Mutating a nanobody against an Mth938-like domain-containing protein

The target was an Mth938-like domain-containing protein from Pseudomonadota.

Target sequence: MDLSESVTKHPNIIKSAAADYCEFYHQIYRQSIIIPWDDAVESVKINDVSSLNTRLIKRLAKFNPEVILLATGERIVFPDTEILTPLIKNNIGFEVLDNQAAARTFNILMSEDRKVVCLMLIAD

Starting nanobody, numbered sequentially rather than by an antibody scheme: QVQLVESGGGLVQVGGSLRLSCVVSGSDFSRYAIGWYRQAPGKRREMVADIFSLGFPLYAGSVKGRFTISRDNAKKTSYLQMNNVKPEDTGVYYCRLLARGDYWGQGTQVTVSS

Backbone model:
């Protein structure tokens, strides 16, 4: 039994998320964000799937994750598969989820020390 | 009420082949990633392979080139084809569905014998 120490949560662990926000234990974002497993959260100006492009996908790939989670808001919206070509070449997994599911999946993968990046699209 | 049932485990000779199956019920299978994990006695459960909703596979380095993960969305089933098996492949193999929750099967034993 550990009687003397509390475990500090990683700052990128997600408390809750919805179509219009993502809340961490110390901050809330009301615009789209990139959430890496071990780096600062970054805001992005894209808020829907139709605005995704290969440049943004390559930016996510530069983190060298095992998997990228695309969180598309209230419901799952699949992107044009053509933009995913860089991920195929780099053997990076890609999954599309709604924001609540993506938050839960991100936290689970974080707890397993897996290298995950989430692009969460948030409607302002 | 999501259920995952693995099958196809058993005894296989070194260098042999075995195919594992995982049938999923109670979920929209086609929308979610499914994976195979394994655990040897006294070791942590480790990822073996994932197959994502768009059909992209990801493999652990120790099995790449020997194992193939696939999915059949009509049958709500994932397969793990294990070729050229080695003694270190011995363990309990679990399938996992990362849906709105995190779901696991009960596992199927694979034992590689000389």

All structures and binding changes here came from a model's prediction of each variant's interface, not from measurements.

Design 1 made the mutation Y32→F in the nanobody's CDR1, where tyrosine rested against target L97. The predicted effect was neutral, and the starting nanobody remained the working design. Phenylalanine touched L97 too, which suggested that the hydroxyl added little. Elsewhere, nanobody L98 lost contact with target I108.

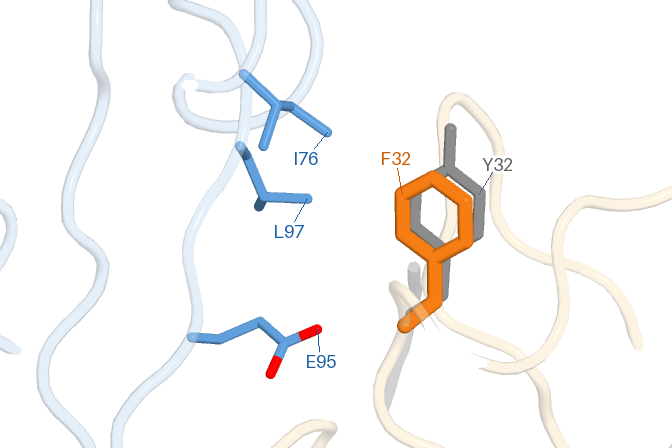
Y32→F with target I76, E95 and L97, showing the old side chain in gray, the new one in orange and target residues in blue. These views use one predicted model apiece and draw its polar contacts as dashes; the text follows the consensus of the predictions, so the two can differ.

Design 2 combined R96→P and D102→V in CDR3. The arginine had formed a salt bridge with target E112 while lying near target R114, and the aspartate had touched target I108. The pair was computed to be strongly unfavorable. The nanobody could no longer be placed reliably on the target, so its new contacts were unknown. Proline cannot form the salt bridge and may have distorted the base of the loop, but the valine could also have contributed.

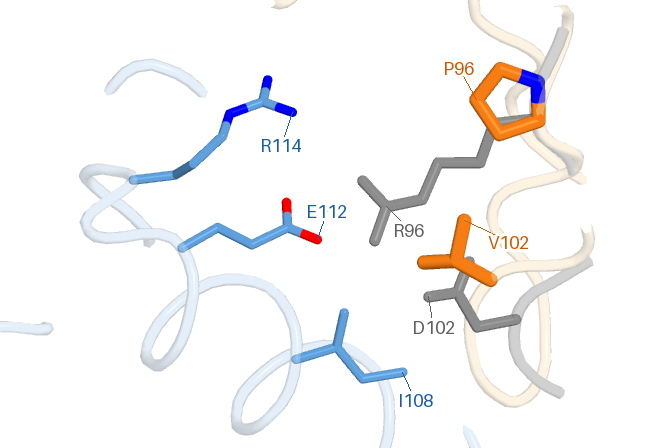
R96→P and D102→V, laid onto the earlier design's pose, with target I108, E112 and R114.

Design 3 paired F56→Q in CDR2 with R100→Y in CDR3. The phenylalanine had lain against target L84 and I88, and the arginine's backbone had hydrogen-bonded to target R104. These mutations were predicted to strengthen binding greatly, and this became the working design.

Q56 now hydrogen-bonded to the backbone of target I92, while Y100 kept the R104 bond and touched target A101. Nanobody S53 gained a bond to the target F94 backbone, the P57 backbone bonded to target N91, and L98 met target T105, although F52 and L54 lost their contacts with target F94 and F78, respectively. The added CDR2 hydrogen bonds may have helped, as may removing a positive charge near R104; the two effects could not be separated.

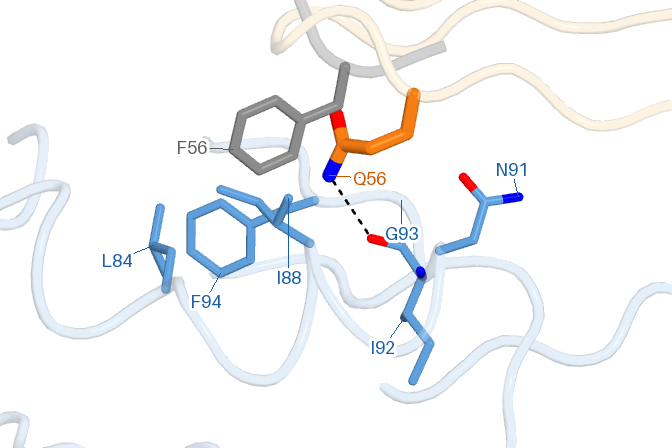
F56→Q with target L84, I88, N91, I92, G93 and F94.

Design 4 introduced L58→I at a CDR2 position that leaned on target E66. Predicted binding was essentially unchanged, and the mutation was not kept. Isoleucine only grazed E66, while nanobody Q56 picked up a contact with target G93. The exact branching at position 58 seemed to matter little.

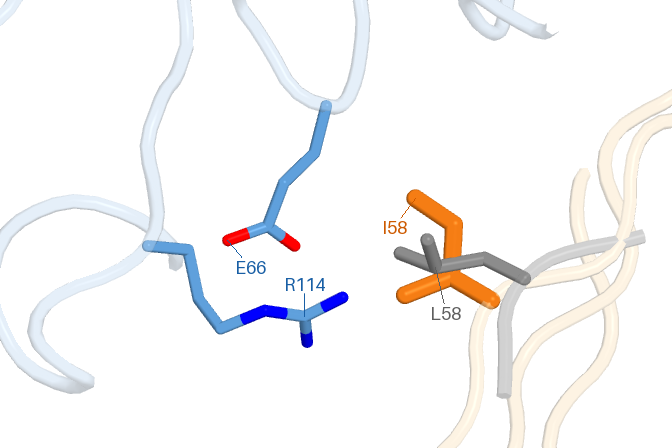
L58→I with target E66 and R114.

Design 5 changed two CDR2 neighbors, S53→T and L54→A. The serine had hydrogen-bonded to target E95 through both backbone and side chain, and also to the backbone of target F94, a residue the leucine touched. The predicted effect was strongly negative. Threonine kept the E95 bonds but not the F94 bond, and alanine made no lasting contact. Loosening both holds on F94 was a plausible cause, though neither mutation was tested alone.

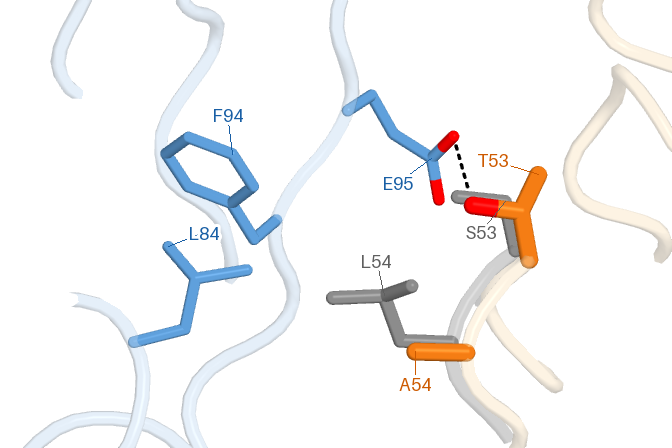
S53→T and L54→A with target L84, F94 and E95.

Design 6 tried S53→Y at the same hydrogen-bonding serine, along with A99→H in CDR3, where alanine only brushed target T105. This combination was computed to be unfavorable. Tyrosine lay against target F78 and F94 and kept its backbone bond to target E95, but lost the serine's other bonds, and histidine found no steady partner. The added packing may not have repaid the lost bonds, or the histidine may have carried its own cost.

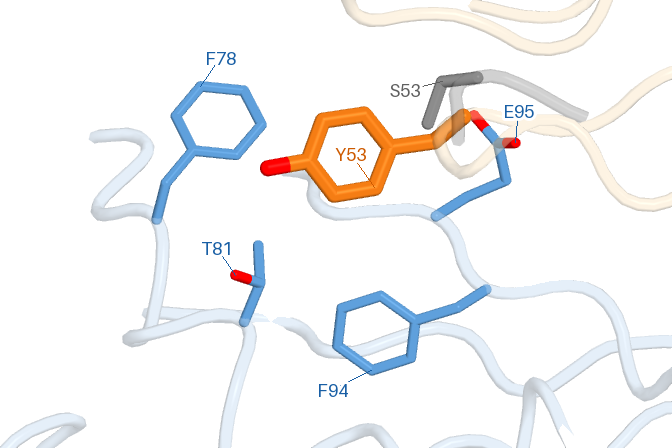
S53→Y with target F78, T81, F94 and E95.

Design 7 made the single mutation P57→A in CDR2, where the proline's backbone hydrogen-bonded to target N91. It was predicted to strengthen binding and joined the working design. Alanine also bonded to N91 through its backbone, so the contacts did not explain the gain. Removing the proline ring might have let the backbone settle more comfortably.

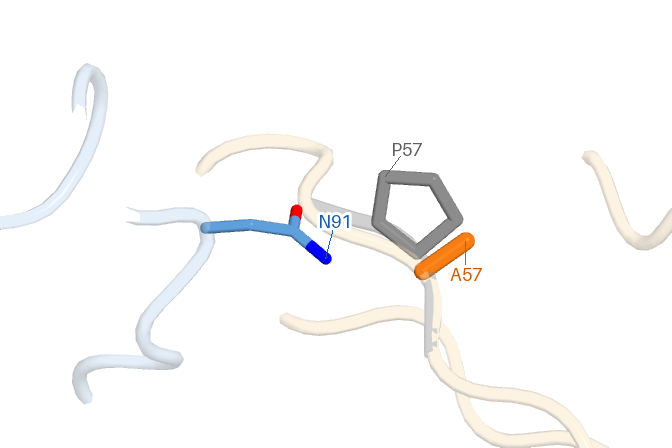
P57→A with target N91.

Design 8 combined F52→I in CDR2 with Y100→D in CDR3. The phenylalanine had covered target V67, G93 and E95, and the tyrosine's backbone had bonded to target R104. Binding was predicted to weaken sharply, and no trustworthy bound arrangement emerged. A glycine in a strand, such as G93, leaves a flat surface that may suit a ring better than branched isoleucine. The aspartate might also have been repelled by target D98.

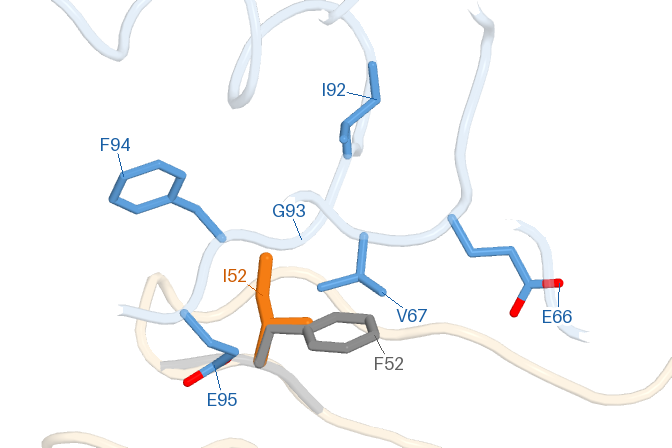
F52→I, laid onto the earlier design's pose, with target E66, V67, I92, G93, F94 and E95.

Design 9 carried L98→R and A99→N in CDR3. In the working design, the leucine touched target L109, and the alanine skimmed target L97, A101 and T105. The pair was computed to be highly unfavorable. R98 sat near the like charge of target R114. N99 touched L97 and bonded to target E95, but nanobody S53 lost its side-chain bond to E95 and nanobody Y32 lost L97. Charge repulsion and competition for existing partners were both possible causes.

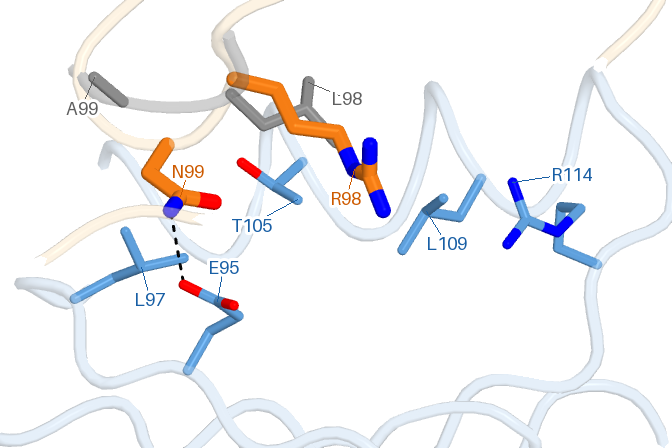
L98→R and A99→N with target E95, L97, T105, L109 and R114.

Design 10 tested Q56→I in CDR2. The glutamine had rested on target N91 and I92 and hydrogen-bonded to the I92 backbone. The predicted effect was negative. Isoleucine touched both residues and reached target I88 as well, but its side chain could not hydrogen-bond. Because this mutation came alone, it suggested that the polar bond was worth more here than extra hydrophobic contact.

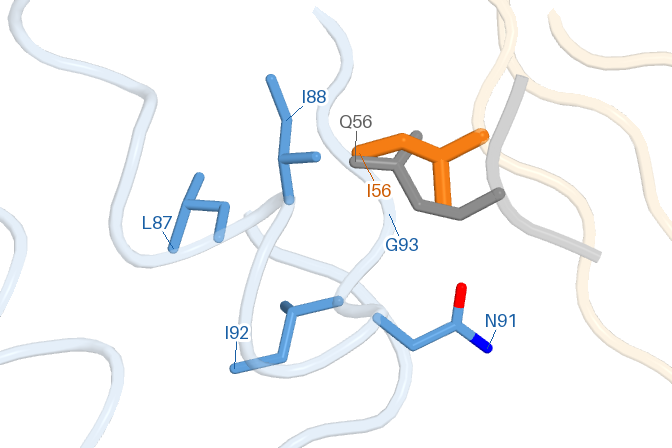
Q56→I with target L87, I88, N91, I92 and G93.

Design 11 paired S53→L in CDR2 with D102→N in CDR3. The serine had bonded to target F94 and E95, and the aspartate had touched target I108. The result was computed to be neutral, so neither mutation was kept. Leucine gave up the side-chain bond to E95 but lay against target F78 and F94, with its backbone bonded to both F94 and E95. Asparagine still touched I108, and framework Y37 gained a bond to target E112. The serine hydroxyl thus seemed replaceable when the backbone bonds held and other contacts compensated.

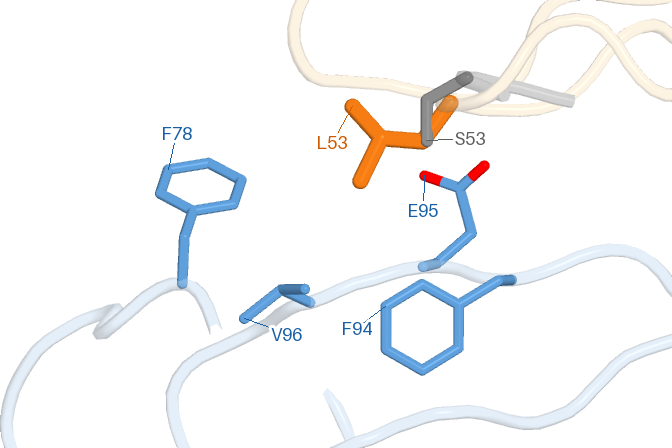
S53→L with target F78, F94, E95 and V96.

Design 12 changed CDR1 with Y32→N and A33→H. The tyrosine had touched target L97, while the alanine had touched target E95 and bonded to it through the backbone. Predicted binding stayed about level, and the working design was retained. Asparagine only grazed E95, histidine touched it without the backbone bond, and nanobody S53 lost its bond to target F94. The contacts did not explain why these losses were tolerated.

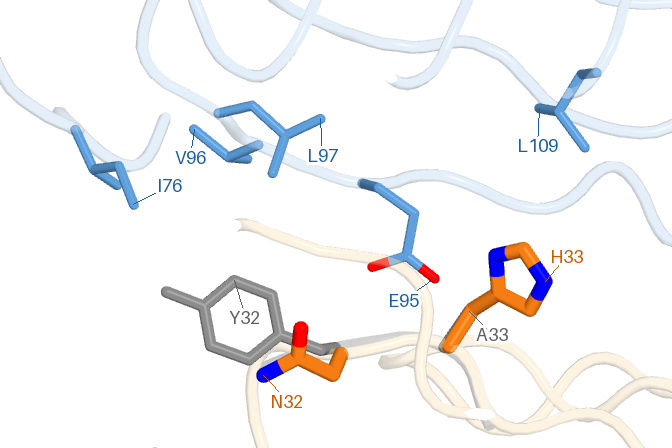
Y32→N and A33→H with target I76, E95, V96, L97 and L109.

Design 13 combined Y32→W in CDR1 with Y100→Q in CDR3. The first tyrosine had rested on target L97, and the second had a backbone bond to target R104. The predicted effect was positive, and both mutations entered the working design. Tryptophan spanned target L97 and I76. Glutamine kept the R104 bond, touched target I76 and A101, and hydrogen-bonded to both the backbone and side chain of target D98. The wider ring, the new polar bonds or both could have produced the gain.

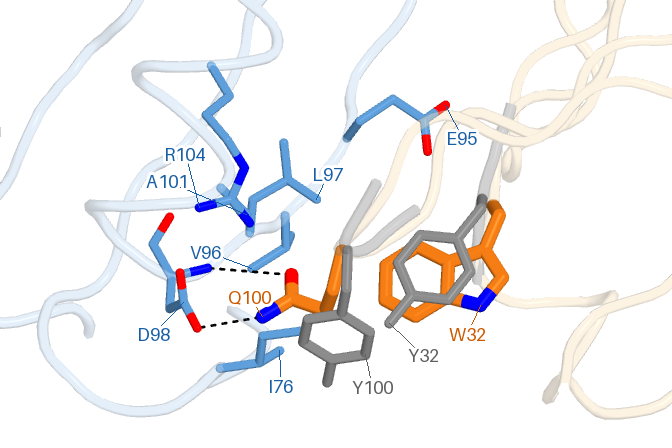
Y32→W and Y100→Q with target I76, E95, V96, L97, D98, A101 and R104.

Design 14 made F52→H and A57→G in CDR2. The phenylalanine had lain over target V67, G93 and E95, and the alanine's backbone had bonded to target N91. Together they were predicted to weaken binding greatly. Histidine still touched V67 and G93 and now bonded to E95, and glycine kept the N91 bond. Farther away, nanobody Q100 lost its bond to the target D98 backbone and its contact with target A101. A more polar ring may have suited the patch poorly, or glycine may have made the loop too flexible.

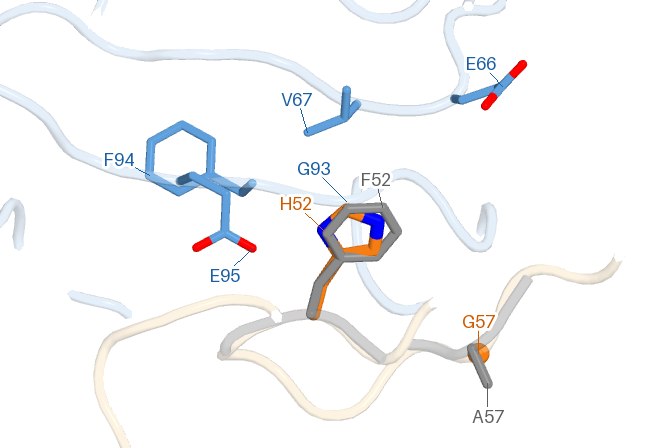
F52→H and A57→G with target E66, V67, G93, F94 and E95.

Design 15 introduced Q56→H, replacing the CDR2 glutamine that bonded to the backbone of target I92. The mutation was computed to be unfavorable. Histidine still touched target N91 and I92 but bonded to the N91 backbone instead, and nanobody A57 lost its own bond to N91. Taken with the isoleucine result, this suggested that the position needed glutamine's particular reach and bonding geometry, beyond polarity alone.

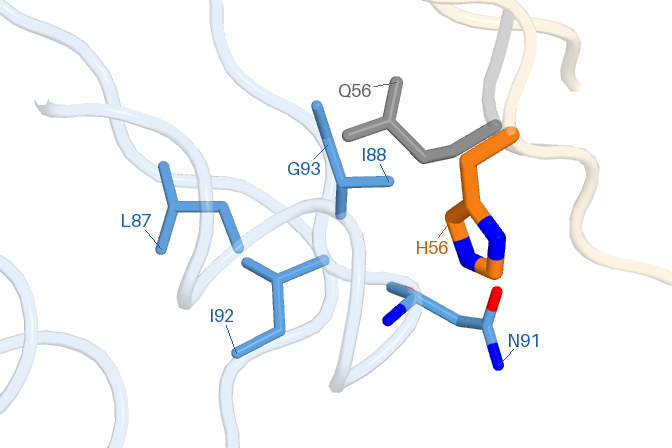
Q56→H with target L87, I88, N91, I92 and G93.

Design 16 placed S53→E and Q56→E in CDR2, where the serine had bonded to target F94 and E95 and the glutamine to target I92. The predicted effect was large and negative. E53 lost the serine's bonds and sat close to the like charge of E95, while E56 touched target G93 without bonding to I92. Repulsion probably contributed, and glutamate, although shaped like glutamine, cannot donate a hydrogen bond to a backbone carbonyl.

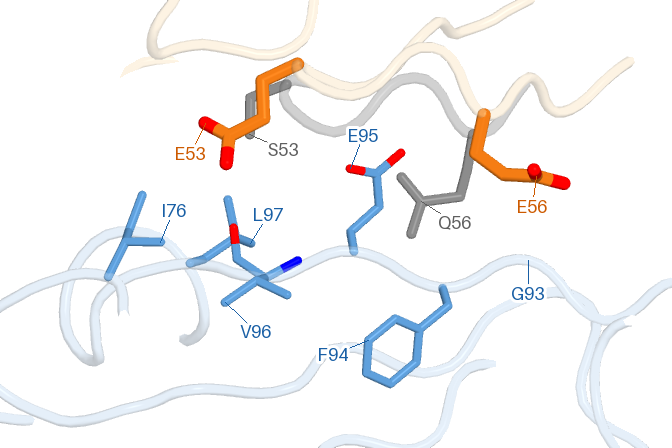
S53→E and Q56→E, with the old nanobody laid onto the new pose, beside target I76, G93, F94, E95, V96 and L97.

Design 17 paired D50→P in CDR2 with L98→V in CDR3. The aspartate had formed a salt bridge with target R114, and the leucine by then only brushed target T105 and L109. This design was computed to be strongly unfavorable. Proline made no stable contact, valine grazed T105, and the nanobody shifted on the target. Despite some new packing, it lost the hydrogen bonds from Y37 to target R114 and from A57 to target N91, and the salt bridge from R96 to target E112. D50 may have anchored the orientation, although backbone strain or the valine could also have mattered.

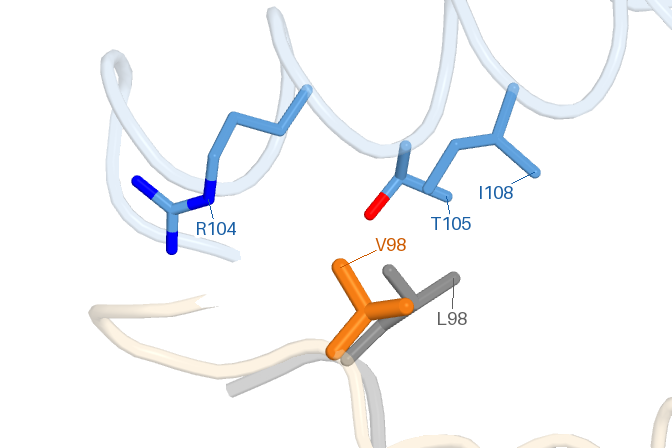
L98→V, with the old nanobody laid onto the new pose, beside target R104, T105 and I108.

The best overall was design 13, which carried Y32→W, F56→Q, P57→A and R100→Q, the last by way of tyrosine. It was predicted to bind far more strongly than the starting nanobody, and its interface was modelled with confidence.

Final sequence: QVQLVESGGGLVQVGGSLRLSCVVSGSDFSRWAIGWYRQAPGKRREMVADIFSLGQALYAGSVKGRFTISRDNAKKTSYLQMNNVKPEDTGVYYCRLLAQGDYWGQGTQVTVSS

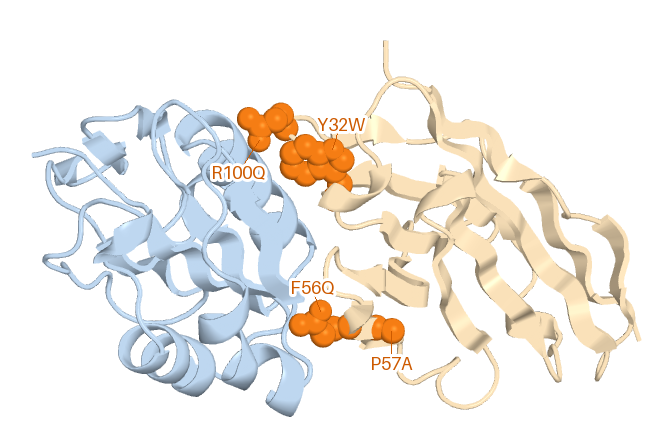
The whole final complex, with the target in pale blue, the nanobody in pale orange and the side chains that differ from the start as orange spheres.

The predictions favored a nanobody whose CDR2 followed target residues N91 to E95 with a run of hydrogen bonds. The clearest preferences, from single mutations, were glutamine over isoleucine or histidine at nanobody position 56 and alanine over proline at 57. Paired mutations pointed less directly to phenylalanine at 52, serine or leucine at 53, and leucine at 54. They also favored a broad aromatic at 32, over target I76 and L97, together with a neutral amide at 100 reaching target D98. Nanobody D50 and R96, which formed salt bridges with target R114 and E112, appeared worth preserving, while positions 58 and 102 tolerated conservative changes.

The predictions disfavored designs that put an acid beside target E95 or another positive charge beside target R114, replaced either salt-bridging nanobody residue with proline, or gave up the phenylalanine over target G93.